The target was ribonuclease VapC.

Target sequence: MPADHERGLLDTNVLILRSRIEPAQLPREMAICAITLAELSAGVHLVSGDDADARSERARRLTVLQQVEHEFDSLPFDDAAARAFGRISAAVLDAGRTPRRRVAHLMIAAVAATHRLPLFTTNPDDFTGLAGIVDVVAIDHP

Starting nanobody, numbered sequentially along its chain: QVQLVESGGGLVQAGGSLRLSCAASGSISGIKEWGWYRQAPGKQRELVAAIDSDGDTEYADSVKGRFTLSRDNAKNTVYLQMNSLKPEDTAVYYCNVESWLDYWGQGTQVTVSS

All structures and effects described here were computed predictions, not measurements.

## Design 1: Asn96Glu

In the Asn96Glu mutant, predicted binding was preserved. Asn96, in the binder's CDR3, had hydrogen-bonded to target Arg102, and glutamate made this a salt bridge. Binder Trp100 meanwhile lost its packing against target Ile16, possibly offsetting the gain. The starting nanobody remained the current lead.

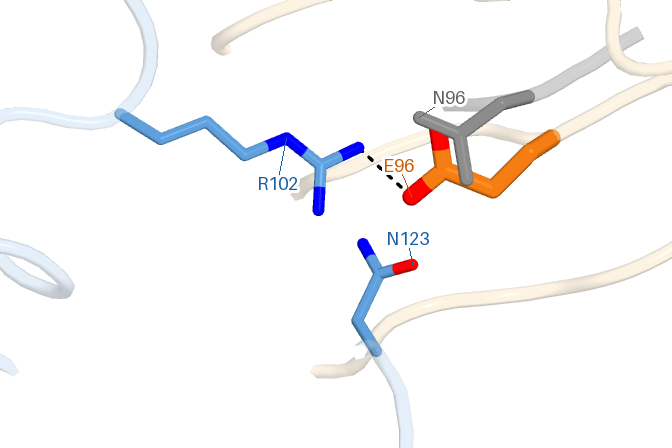
Asn96Glu beside target Arg102 and Asn123, with the old side chain gray, the new one orange and target residues blue. In every panel, a dashed line is a polar contact in that particular model; only those that persist from model to model count as bonds in the text.

## Design 2: Leu101Ile

The predicted effect of Leu101Ile on binding, judged against the current lead, was an improvement. Both CDR3 side chains lay against Ile16 in a target helix, so earlier branching may simply have fitted better. Binder Glu98 also ceased to crowd the like-charged target Glu39. This design became the current lead.

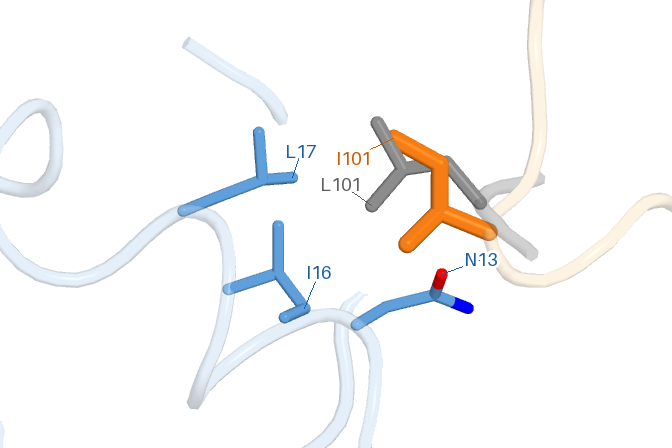
Leu101Ile with target Asn13, Ile16 and Leu17.

## Design 3: Glu58Ile and Trp100Thr

Glu58Ile with Trp100Thr was expected to weaken binding. The large CDR3 indole had covered a helical target surface formed by Ile16, Leu40, Arg61 and Val64, which threonine only skimmed. CDR2 position 58 was peripheral before and after, making lost tryptophan packing the likelier cause. Neither edit was kept.

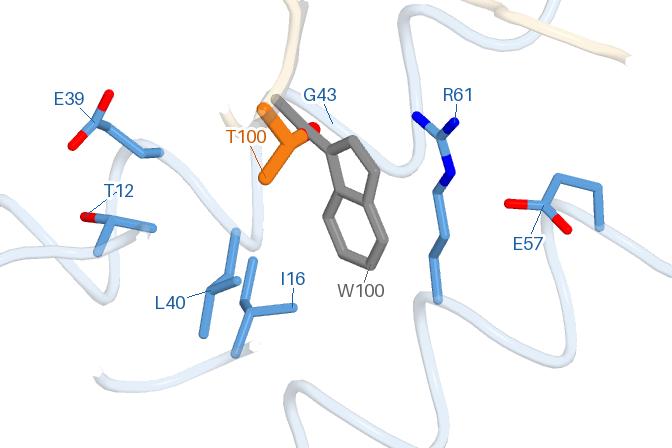
Trp100Thr with target Ile16, Leu40, Gly43 and Arg61.

## Design 4: Ile101Phe and Asp102Ser

In the mutant carrying Ile101Phe and Asp102Ser, predicted binding was greatly diminished. Binder Asp102 had hydrogen-bonded to target Asn13 and Asn123 and paired with target Arg102. Serine could not supply that charge, and phenylalanine added bulk, but the complex was too uncertain to reveal what followed. Both edits were dropped.

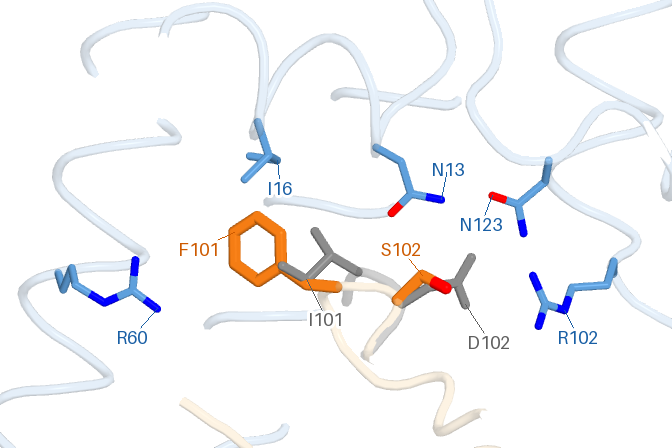
Ile101Phe and Asp102Ser overlaid on the earlier pose, with target Asn13, Ile16, Arg102 and Asn123.

## Design 5: Ala50Ser, Glu58Asp and Ser99Arg

The computed effect of Ala50Ser, Glu58Asp and Ser99Arg was a reduction in binding. In CDR2, Ser50 gained a hydrogen bond to target Arg101, while Asp58 stayed marginal. In CDR3, Arg99 formed a salt bridge with target Glu57 but also approached target Arg60 and Arg61. Repulsion may have outweighed the new bonds, and the current lead stood.

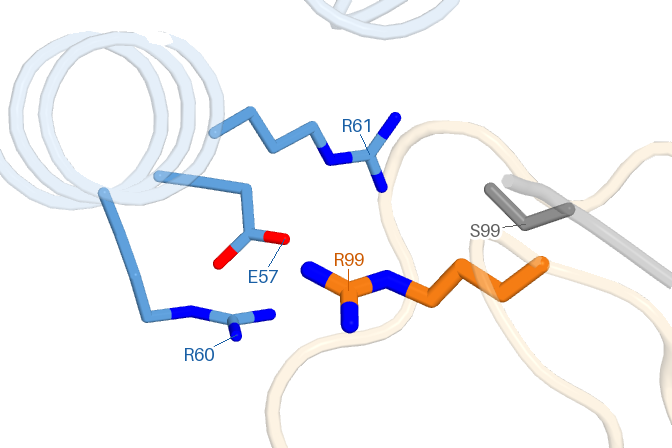
Ser99Arg with target Glu57, Arg60 and Arg61.

## Design 6: Gly30Ser, Thr57Ile and Glu58Asp

Together, Gly30Ser, Thr57Ile and Glu58Asp were expected to weaken binding. Ser30 in CDR1 settled against target Leu46, and binder Asp58 gained a salt bridge to target Arg101, while its neighbour Ile57 made no lasting contact. These apparent gains did not explain the decline. The edits were discarded.

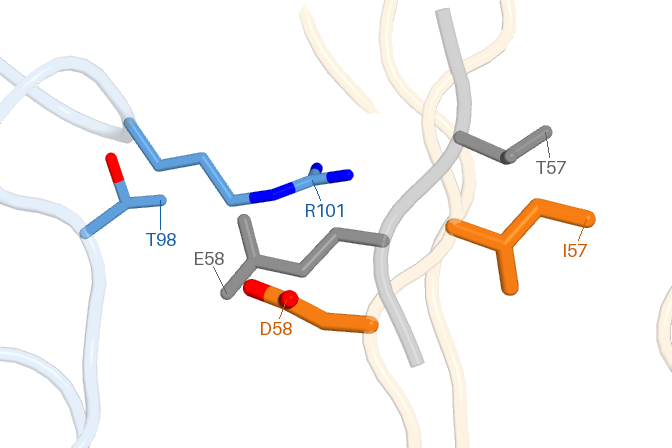
Thr57Ile and Glu58Asp with target Thr98 and Arg101.

## Design 7: Glu33Asp and Ile101Tyr

With Glu33Asp and Ile101Tyr, modelled binding was preserved. The shorter CDR1 acid kept its salt bridges to target Arg101 and Arg102 but no longer packed against the former. Tyrosine reached target Leu17 as well as Ile16, while binder Asp102 lost its salt bridge. Gains and losses may have balanced, and the current lead was unchanged.

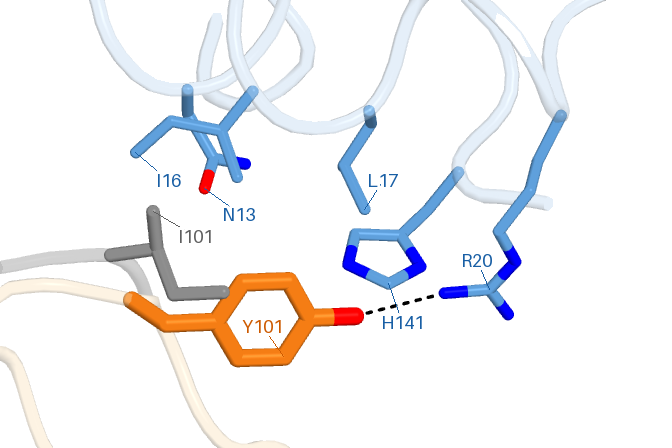
Ile101Tyr with target Asn13, Ile16, Leu17 and Arg20.

## Design 8: Ile28Thr

The predicted effect of Ile28Thr was an improvement in binding. Neither residue at this CDR1 position held a steady contact, suggesting an indirect benefit. Neighbouring Ser29 gained a hydrogen bond to target Ser48, and framework Arg45 gained a salt bridge to target Asp125. The edit was carried forward.

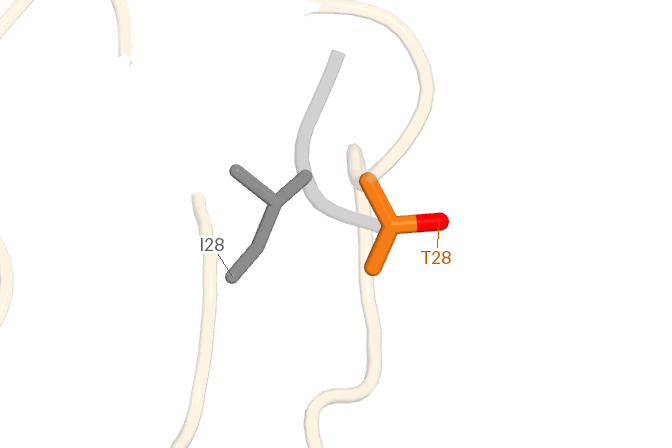
Ile28Thr, with no target residue near enough to draw.

## Design 9: Gly30Val and Ser99Asp

Gly30Val with Ser99Asp was expected to improve binding. Binder Ser99 had only grazed target Arg61, whereas aspartate formed a salt bridge with it. In CDR1, Val30 and Thr28 made backbone-to-backbone hydrogen bonds with target loop residues Leu46 and Ser48, respectively, as Ser29 gave up its bonds to Ser48. Charge pairing, backbone pairing or both could have helped. This design became the current lead.

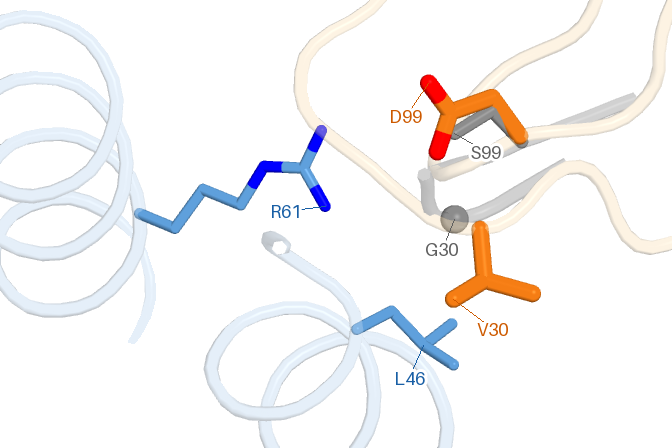
Gly30Val and Ser99Asp with target Leu46 and Arg61.

## Design 10: Thr57Ile, Glu58Asp and Ile101Glu

In the mutant combining Thr57Ile, Glu58Asp and Ile101Glu, predicted binding was diminished. The CDR2 edits changed little at the interface. Binder Glu101 still met target Ile16 but no longer packed against Asn13, and a carboxylate plausibly suited that nonpolar neighbour poorly. CDR1 also lost contacts. None of the edits was retained.

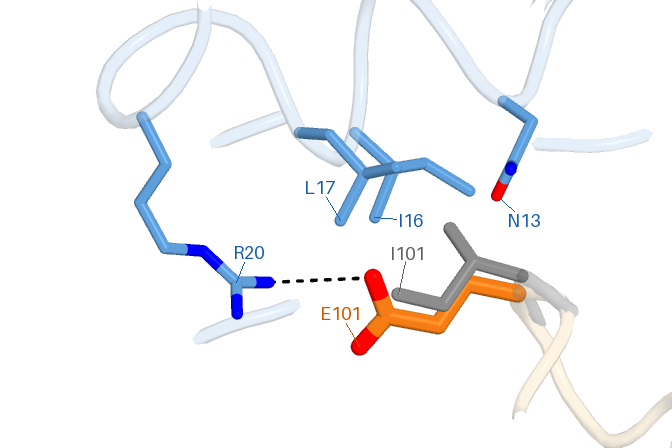
Ile101Glu with target Asn13, Ile16, Leu17 and Arg20.

## Design 11: Lys32Thr

The computed effect of Lys32Thr was a large reduction in binding. In the current lead, this CDR1 lysine rested against target Leu46, presumably through its hydrocarbon stem. Threonine, probably too short, made no stable contact. Framework Tyr37 also lost its packing with target Asp125, and binder Asp102 neared the like-charged target Asp126. The edit was dropped.

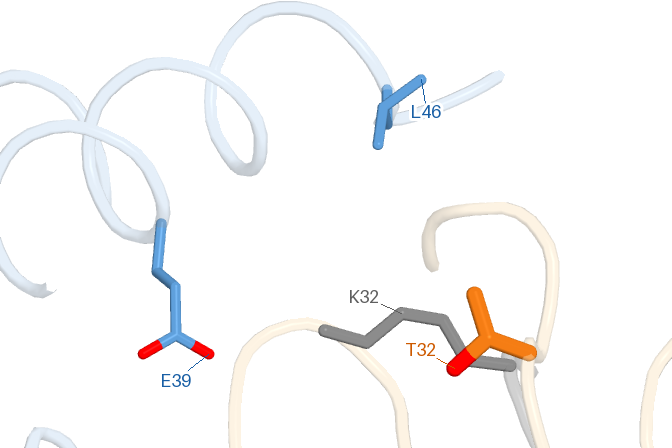
Lys32Thr with target Glu39 and Leu46.

## Design 12: Lys32Leu, Ser53Thr and Glu58Asp

Lys32Leu, Ser53Thr and Glu58Asp together were expected to improve binding. Leucine maintained the contact with target Leu46, suggesting that nonpolar reach mattered more there than charge. In CDR2, Thr53 had no persistent partner and Asp58 only brushed target Thr98 and Arg101. No single edit could be credited, and all three entered the current lead.

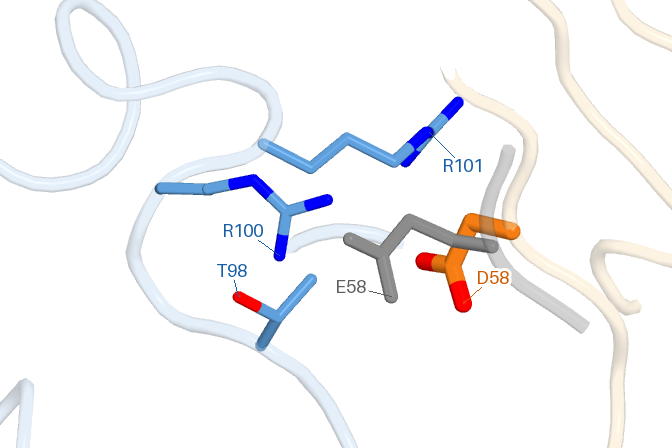
Glu58Asp with target Thr98, Arg100 and Arg101.

## Design 13: Ser29Phe, Leu32Pro and Tyr103Val

With Ser29Phe, Leu32Pro and Tyr103Val, predicted binding was sharply diminished. Binder Phe29 packed against target Val47, Glu57 and Arg61, and Pro32 still met target Leu46, while CDR3 Val103 made no steady contact. However, the binder shifted, losing the backbone bond from Val30 to target Leu46 and the salt bridge from Glu33 to target Arg102. Aromatic bulk or proline's constrained backbone may have disturbed CDR1. The current lead stood.

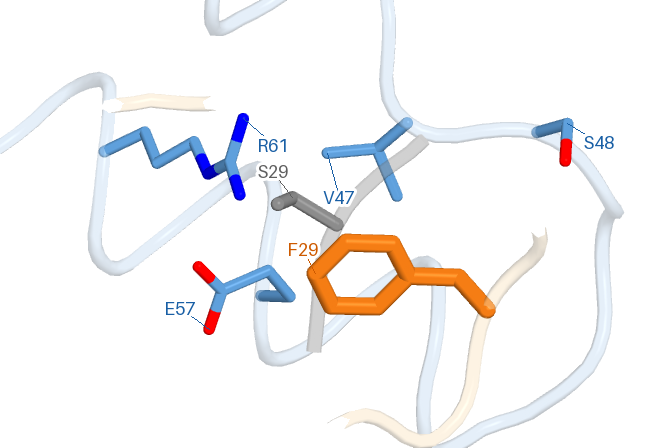
Ser29Phe with target Val47, Ser48, Glu57 and Arg61, the old binder overlaid on the new pose.

## Design 14: Val30Ser, Trp34Met and Thr53Lys

The modelled effect of Val30Ser, Trp34Met and Thr53Lys was a reduction in binding. Binder Ser30 hydrogen-bonded to target Arg61 but lacked valine's backbone bond to target Leu46, and binder Glu33 again lost its bridge to target Arg102. Binder positions 34 and 53 had no steady contacts, though replacing tryptophan might have altered support for the loops. The edits were set aside.

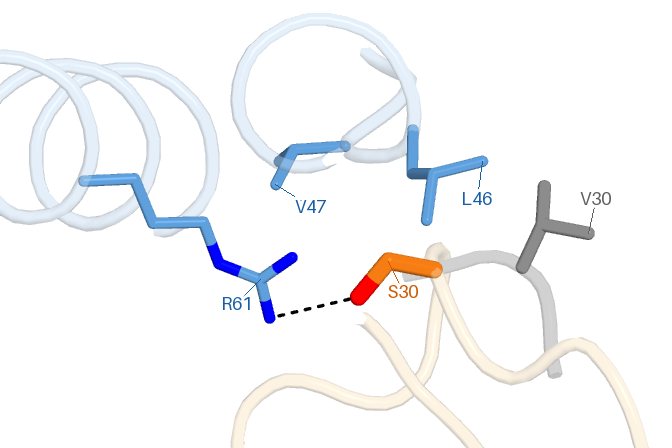
Val30Ser with target Leu46, Val47 and Arg61.

## Design 15: Asp58Asn, Trp100Ala and Ile101Phe

Asp58Asn, Trp100Ala and Ile101Phe were expected to weaken binding severely. No reliable arrangement of the complex emerged. Alanine removed the ring that had covered target Leu40, Gly43, Arg61 and Val64, while phenylalanine replaced the isoleucine lying against target Asn13 and Ile16. Either seemed a likelier cause than the peripheral CDR2 edit, and none was kept.

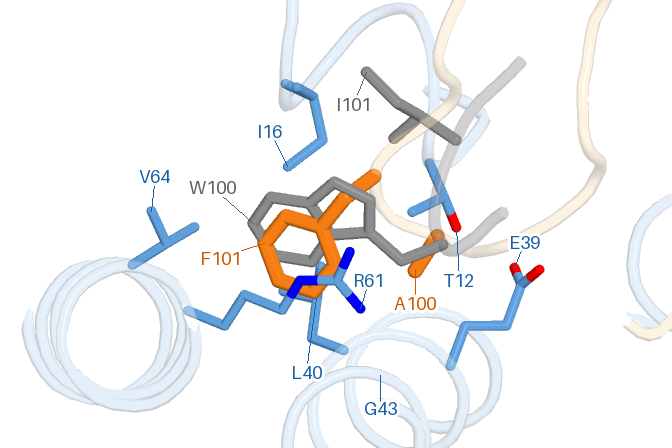
Trp100Ala and Ile101Phe with target Ile16, Leu40, Arg61 and Val64.

## What the predictions favored

Design 12 was the best overall, with predicted binding far better than the starting nanobody's. It carried Ile28Thr, Gly30Val, Lys32Leu, Ser53Thr, Glu58Asp, Ser99Asp and Leu101Ile.

Final sequence: QVQLVESGGGLVQAGGSLRLSCAASGSTSVILEWGWYRQAPGKQRELVAAIDTDGDTDYADSVKGRFTLSRDNAKNTVYLQMNSLKPEDTAVYYCNVEDWIDYWGQGTQVTVSS

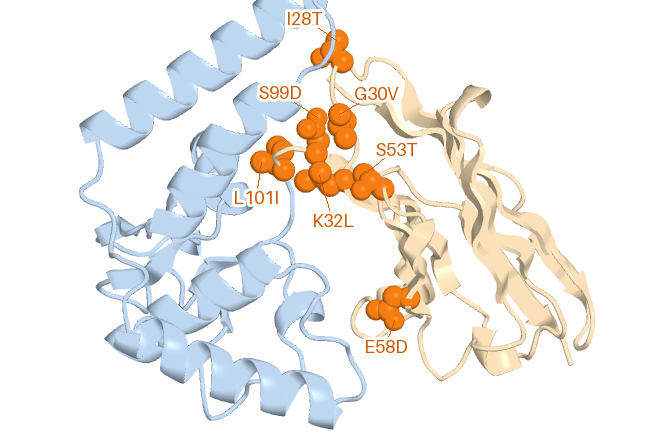
The final complex, with the target pale blue, the binder pale orange and side chains that differ from the start as orange spheres.

The predictions favored a binder that combined nonpolar packing with acids facing the target's arginines. Binder Trp100 supplied a large ring against the target helices, and Ile101 a branched aliphatic chain against target Ile16, where tyrosine was also tolerated in one pairing. Binder Glu33, Glu98 and Asp102 engaged target Arg102, with Glu33 also reaching target Arg101, while binder Asp99 paired with target Arg61. In CDR1, the favored Thr28 and Val30 bonded through their backbones to the target's Leu46 to Ser48 stretch, and Leu32 provided nonpolar reach to target Leu46.

The predictions disfavored a short polar residue at binder position 32. With less certainty, because the edits came in groups, they also argued against shrinking Trp100, removing the charge of Asp102, placing arginine at 99, putting phenylalanine or glutamate at 101, and gaining side-chain contacts in CDR1 at the expense of its backbone pairing.